Shaping a nanobody for a lettuce glycosyltransferase

How can a binder cover greasy side chains while satisfying the acidic and polar groups beside them? That is the problem posed by this loop-rich site on a glycosyltransferase family 92 protein from Lactuca, possibly a single domain of it. All structures and outcomes here come from comparing computed models, and none is measured.

Target sequence: MWHVRLLNTPFNPKVVYDGHPTLFTIKLYHGGEFTKYPDVRYIDGTVNYVDMVDIDEFSVHELDAIMKGFRYGFPPVIYYHFLVPGGDFHFGLRPLGNDQDVANFSQYASEHKVMKVYTECNVRVSGLSILSM

Starting nanobody: QVQLVESGGGLVQAGGSLRLSCAASGFTFSDHIMHWYRQAPGKEREWVAAISRSGSRTHYADSVKGRFTISRDNAKNTVYLQMNSLKPEDTAVYYCNVLSQKIGEAPKNYWGQGTQVTVSS

Modelled complex:
């Protein structure tokens, strides 16, 4: 079962997951937004680690469940991207929104033990209601 | 506390079969991926097989694929390893394993005592 890593928890995914080929960690960037091209960056977000994620059960639905744990509601709609390991935002940022995207993501996750996932809300919520995103 | 107890090992002729069992307690078994490992004399412990929480997905090391089958019974808190077409190189102590995490702590591997499998030519 996946768990959100608490602050100051010692955790080395490469050591912990050695011999556990279906487990990986998501480095989750949430509550922020991407800047516009050409200099794309992810700004104003928070980073959390989600450990013990299972490749065999990973889906967009599982990401939605994780985001509910951070108190994001389904409205607004949440969009996901992942960064190809070793890539940059120009050539390495990939969507994570359907079964084919999950299949592509999972191939990287099986080889790499930490995957970066970025979230953004398509609909601006009135005022500064960041926590309701 | 987490306890894993393996059974079903023994001496078998090459080409024979054995079925290993691992009885689990002290954690929510149906929430955990279960693993089999083995350790031959003078070698490092090696991963053999994994089974997803529901049992719907299985994974095998190349050296055992097609010969070994991992399964589980969540009602009995038990994981199994059916070993067919056994070879002398399968001789090892076989361990049941779970990686489990308590809130606020790093995940920890738990191991059973192991069961000896010896395959004679």
């Amino acid at each position: 079962m996946w768990h959100v890593r608490l602050l100051n928890t010692p955790f080395n995914p490469k050591v912990v997951y050695d011999g556990h080929p279906t487990l990986f960690t998501i480095k989750l960037y949430h509550g922020g937004e991407f800047t516009k091209y050409p200099d794309v960056r992810y700004i104003d977000g928070t980073v959390n680690y989600v450990d013990m994620v299972d490749i065999d059960e990973f889906s967009v639905h599982e990401l939605d469940a994780i985001m509910k744990g951070f108190r994001y509601g389904f409205p607004p709609v949440i969009y996901y991207h992942f960064l190809v390991p070793g890539g940059d935002f120009h050539f390495g940022l990939r969507p994570l929104g359907n079964d084919q995207d999950v299949a592509n993501f999972s191939q990287y996750a099986s080889e790499h033990k930490v995957m970066k996932v970025y979230t953004e809300c398509n609909v601006r919520v009135s005022g500064l209601s960041i926590l309701s995103m | 506390q987490v306890q894993l107890v393996e059974s079903g090992g023994g001496l078998v002729q090459a080409g024979g079969s054995l079925r290993l069992s691992c009885a689990a307690s002290g954690f929510t078994f149906s929430d955990h991926i279960m693993h089999w490992y083995r350790q031959a004399p003078g070698k490092e412990r090696e991963w053999v097989a994994a089974i997803s929480r529901s049992g719907s997905r299985t994974h095998y090391a190349d050296s055992v694929k097609g010969r070994f089958t991992i399964s589980r019974d969540n009602a009995k808190n038990t994981v199994y390893l059916q070993m067919n077409s056994l070879k002398p190189e399968d001789t090892a102590v076989y361990y049941c394993n779970v990686l489990s995490q308590k809130i606020g702590e790093a995940p920890k591997n738990y191991w059973g005592q192991g069961t000896q499998v010896t395959v004679s030519s």

Numbering runs sequentially along each chain, without an antibody scheme. Each step mutates the parent, the best nanobody so far.

Step 1. Problem: S52Y and R53Q alter CDR2 in a starting design with no reliable placement on the target. Are they bad news for predicted binding? Solution: Yes, they are. The variant also lacks a dependable pose, so contacts offer no explanation, and the parent stays.

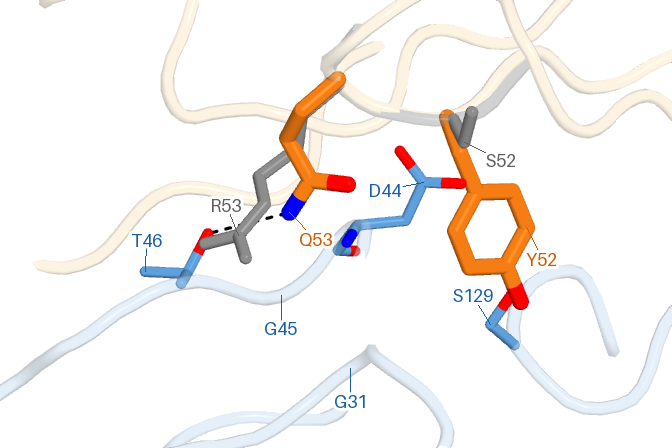
S52Y and R53Q near target Asp44 and Thr46, with the old binder overlaid on the new pose, old side chains gray, new ones orange and target residues blue. These views use one predicted model apiece and draw its polar contacts as dashes; the description keeps to bonds found in a majority of the models.

Step 2. Problem: I33Y in CDR1 and N97Q in CDR3 replace residues with no established partners. Is this variant a predicted improvement? Solution: No, it is a setback. Its placement remains uncertain, leaving no contacts to interpret, and both mutations are dropped.

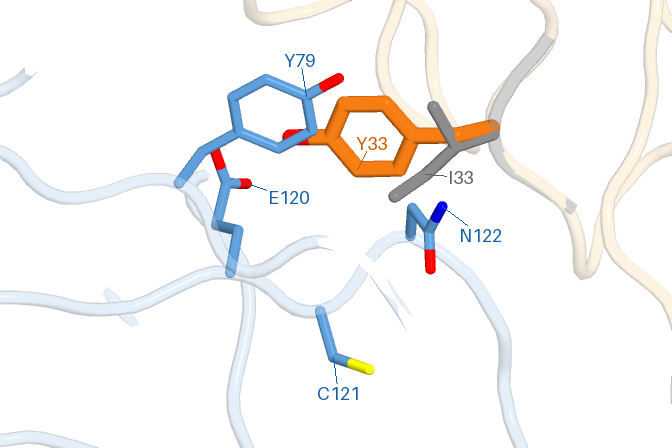
I33Y near target Tyr79 and Glu120, with the old binder overlaid on the new pose.

Step 3. Problem: H35S shrinks a CDR1 side chain and E105Q removes a CDR3 charge, both in the still unplaced parent. How does the variant compare? Solution: It is predicted to outperform the parent by far, and takes its place. A credible pose appears, with Ser35 grazing target His20 and Gln105 grazing target Thr9. Such light contacts hardly explain the gain, though less crowding or less repulsion from an acidic surface might.

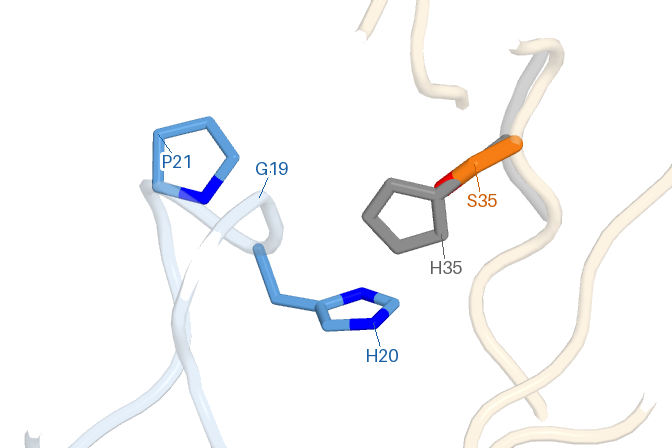
H35S beside target Gly19, His20 and Pro21.

Step 4. Problem: S35T enlarges the serine grazing target His20, while P107L replaces a CDR3 proline nestled against target Phe11, Val16 and Met52. Does the nanobody stick better in the model? Solution: No, predicted binding is much worse, and the parent stays. The pose becomes unreliable. Leucine may lose the shape that proline gives the loop, or threonine may crowd its neighbors.

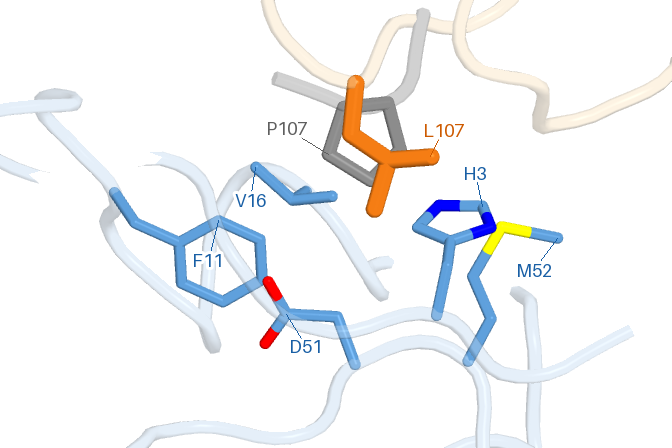
P107L with target Phe11, Val16 and Met52.

Step 5. Problem: I103G and A106D change CDR3, where Ile103 brushes target Leu6 and Ala106 brushes target Thr9, Pro10 and Phe11. Would they strengthen the modelled grip? Solution: No, they weaken it greatly and are discarded. No trustworthy pose survives. Aspartate may be costly beside nonpolar rings, and glycine may loosen the loop.

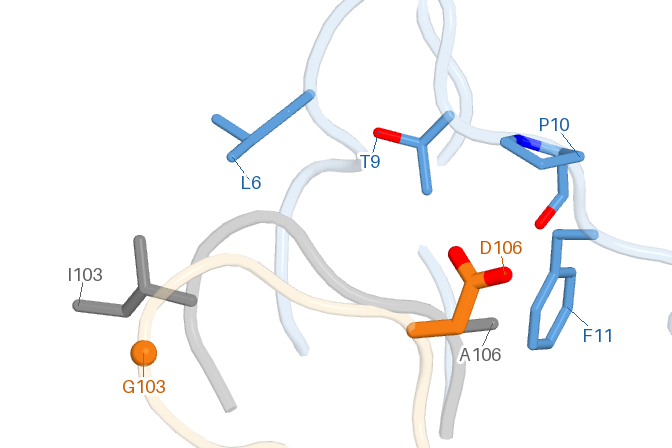
I103G and A106D with target Leu6, Thr9, Pro10 and Phe11.

Step 6. Problem: D31I and I33V alter CDR1. Asp31 rests on target Met1 and forms a backbone-to-backbone hydrogen bond with it, while Ile33 lies against target Leu23 and Asp54. Is this bad news for predicted binding? Solution: Yes, and the parent stays. Ile31 keeps the Met1 contacts, but Val33 only skims target Thr22, Leu23 and Asp54. Valine may be too short here, even though binder Ser52 gains contact with target Asp56.

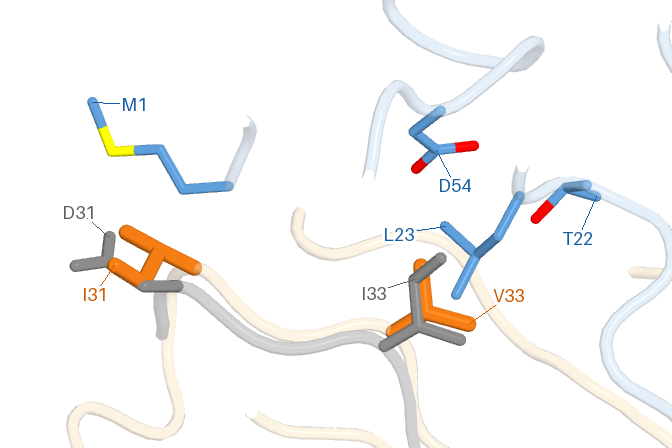
D31I and I33V with target Met1, Thr22, Leu23 and Asp54.

Step 7. Problem: S54D and S56D add acids to CDR2, where Ser54 brushes target Glu57 and Ser56 has no lasting partner. Is the variant a predicted improvement? Solution: No, it falls behind and is dropped. Neither aspartate finds a steady partner. Binder Tyr37 and Trp47 gain hydrogen bonds, but Arg53 loses its packing against target Glu57, and Pro107 against target Val16. Repulsion between like charges is a plausible cause.

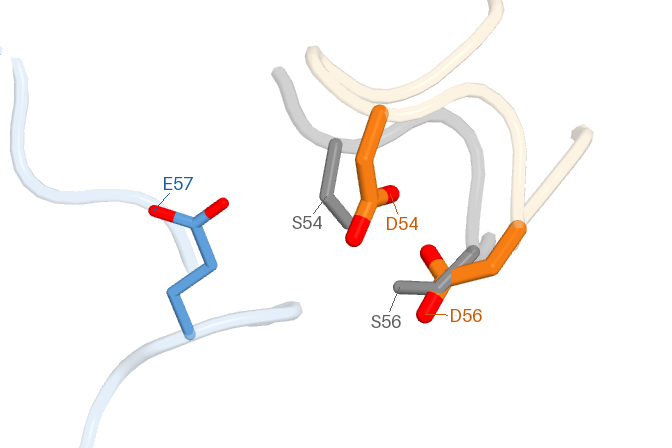
S54D and S56D with target Glu57.

Step 8. Problem: S52Q lengthens a serine that just reaches target Asp54 and Asp56. L99I reshapes a CDR3 leucine seated against target Val16, Tyr17, His20 and Met52. How does the variant compare? Solution: It is predicted to outperform the parent, and replaces it. Gln52 hydrogen-bonds to both aspartates, and Ile99 adds target Leu23 to the leucine's partners. Binder Tyr37 shifts its hydrogen bond from the backbone of target Gly19 to that of Asp18, while Asp31 loses its bond to target Met1. The amide's reach and the isoleucine's fit may both help.

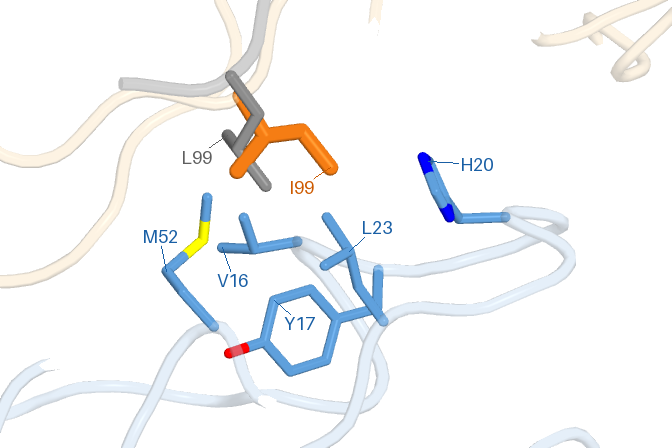
L99I among target Val16, Tyr17, His20, Leu23 and Met52.

Step 9. Problem: I33N replaces an isoleucine now touching target Met1, His20 and Leu23. N109T changes a CDR3 asparagine that leans on target Val16 and hydrogen-bonds to its backbone. Does the nanobody stick better in the model? Solution: No, predicted binding worsens, and the parent stays. Thr109 keeps the bond but loses the packing. Asn33 bonds to target Asp54, while binder Gln52 loses its aspartate bonds and Ile99 leaves target Leu23. The new polar contact seems poor compensation.

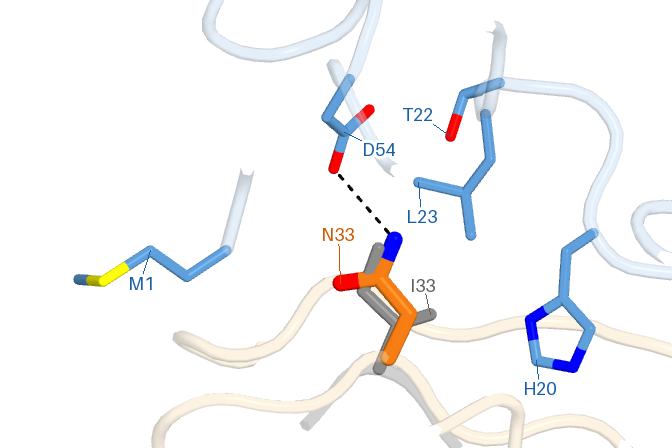
I33N with target His20, Leu23 and Asp54.

Step 10. Problem: I33Q puts a longer amide in place of the same isoleucine, and Q101N shortens a CDR3 residue resting on target His3. Would they strengthen the modelled grip? Solution: No, they weaken it and are discarded. Asn101 keeps its contact. Gln33 hydrogen-bonds to target His20 and Thr22 but gives up Leu23, and binder Gln52 loses its bond to target Asp54. Nonpolar coverage may matter more here than hydrogen bonding.

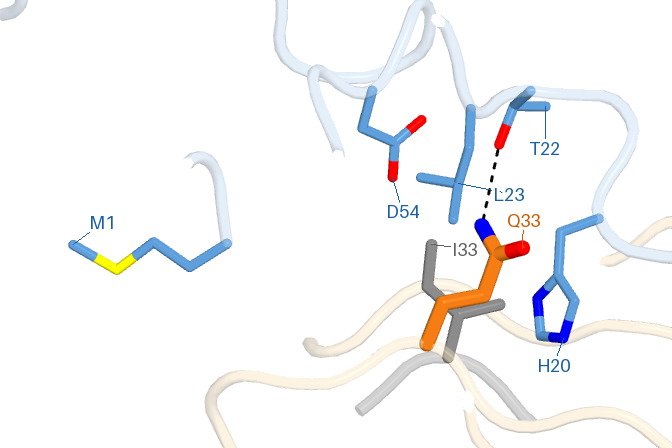
I33Q with target His20, Thr22 and Leu23.

Step 11. Problem: I103S and G104A alter CDR3, where Ile103 now has no lasting partner and Gly104 grazes target Leu6. Is this bad news for predicted binding? Solution: No, neither good nor bad, so the parent stays. Ser103 remains free and Ala104 still grazes Leu6, suggesting that this stretch contributes little directly.

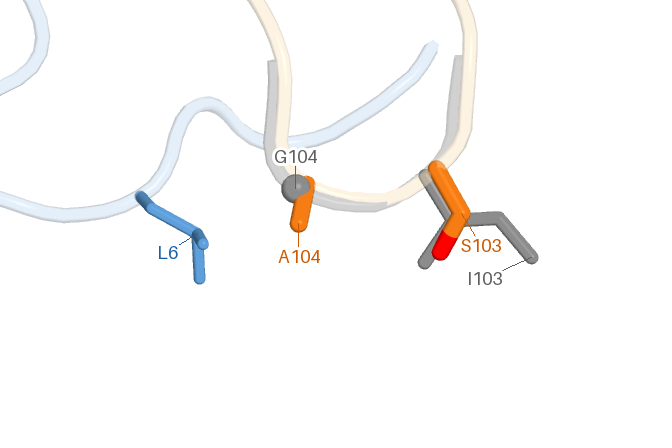
I103S and G104A with target Leu6.

Step 12. Problem: K102E reverses the charge of a CDR3 residue without a steady partner, and G104A again replaces the glycine near target Leu6. Is the variant a predicted improvement? Solution: Yes, and it becomes the parent. Neither new residue touches the target consistently, so contacts do not explain the gain. Step 11 hints that K102E matters, but it is never tested alone.

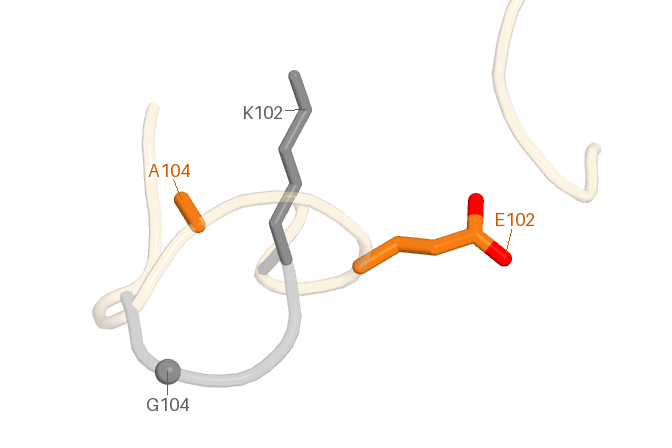
K102E and G104A, with the old binder overlaid on the new pose and no target residue near enough to draw.

Step 13. Problem: Q52L replaces the glutamine bonded to target Asp54 and Asp56, and P107K replaces the proline now against target Phe11, Asp51 and Met52. How does the variant compare? Solution: It is predicted to underperform badly and is dropped. Its placement is no longer reliable. Leucine's side chain cannot hydrogen-bond to the acids, and lysine lacks proline's compact ring, so either could be responsible.

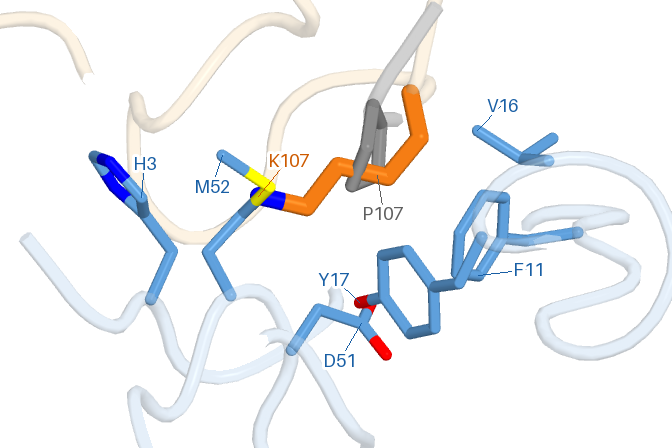
P107K near target Phe11, Asp51 and Met52, with the variant overlaid on the earlier pose.

Step 14. Problem: I33V trims the isoleucine against target His20 and Leu23, and R57S removes a CDR2 arginine salt-bridged to target Asp56. Does the nanobody stick better in the model? Solution: No, predicted binding is far worse, and the parent stays. No dependable pose remains. Valine accompanied a smaller loss in step 6, so losing the salt bridge may add to the damage.

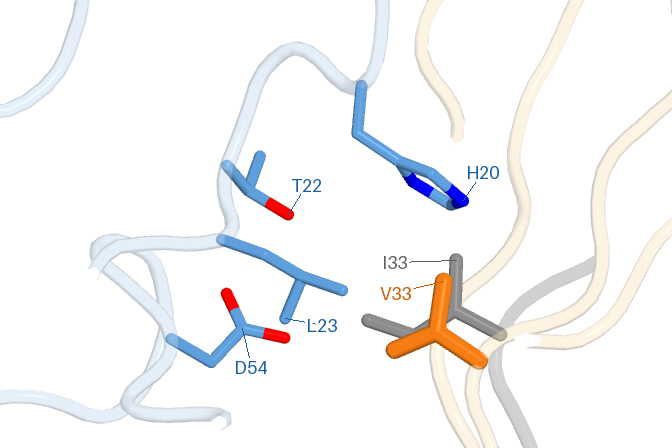
I33V with target His20, Thr22, Leu23 and Asp54.

Step 15. Problem: R57H replaces that same arginine beside target Asp56, and P107Y replaces the proline against target Phe11, Asp51 and Met52. Would they strengthen the modelled grip? Solution: No, they weaken it sharply and are discarded. The pose again becomes uncertain. Histidine, shorter and mostly neutral, probably cannot sustain the salt bridge, and tyrosine may be too bulky.

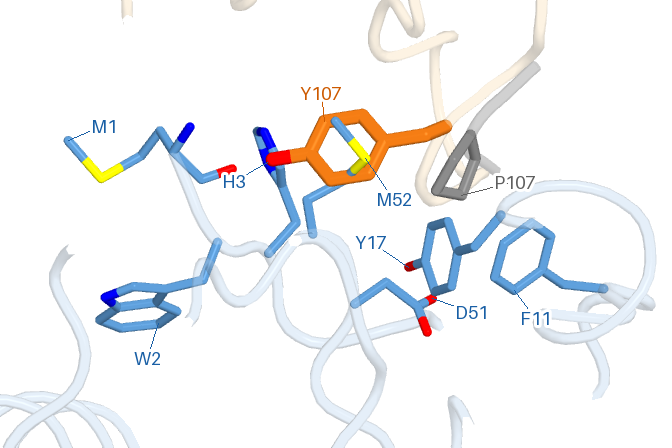
P107Y near target Phe11, Asp51 and Met52, with the variant overlaid on the earlier pose.

The best design is that of step 12, carrying H35S, S52Q, L99I, K102E, G104A and E105Q. It is predicted to bind far better than the start, with a confidently modelled interface.

Final nanobody: QVQLVESGGGLVQAGGSLRLSCAASGFTFSDHIMSWYRQAPGKEREWVAAIQRSGSRTHYADSVKGRFTISRDNAKNTVYLQMNSLKPEDTAVYYCNVISQEIAQAPKNYWGQGTQVTVSS

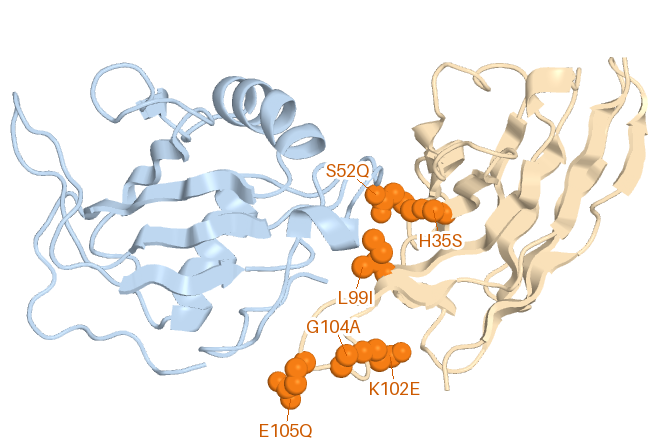
The final complex, with the target pale blue, the binder pale orange and side chains that differ from the start as orange spheres.

What does this target want? The predictions favor compact nonpolar side chains over its greasy patch: binder Ile33 against target His20 and Leu23, Ile99 among target Val16, Tyr17, Leu23 and Met52, and Ala106 and Pro107 against target Phe11. Binder Trp47 and Ala50 cover target Pro21, while Tyr37 and Asn109 hydrogen-bond to the target backbone. A small serine is favored at binder position 35.

For the target's acids, the predictions favor donors and positive charges in CDR2: Gln52 for target Asp54 and Asp56, Arg57 and His59 for target Asp56, and Arg53 for target Glu57. They disfavor acids at binder positions 54, 56 and 106, smaller or polar residues at 33, and the loss of Arg57 or Pro107. Because every step pairs mutations, each preference at a single position remains an inference.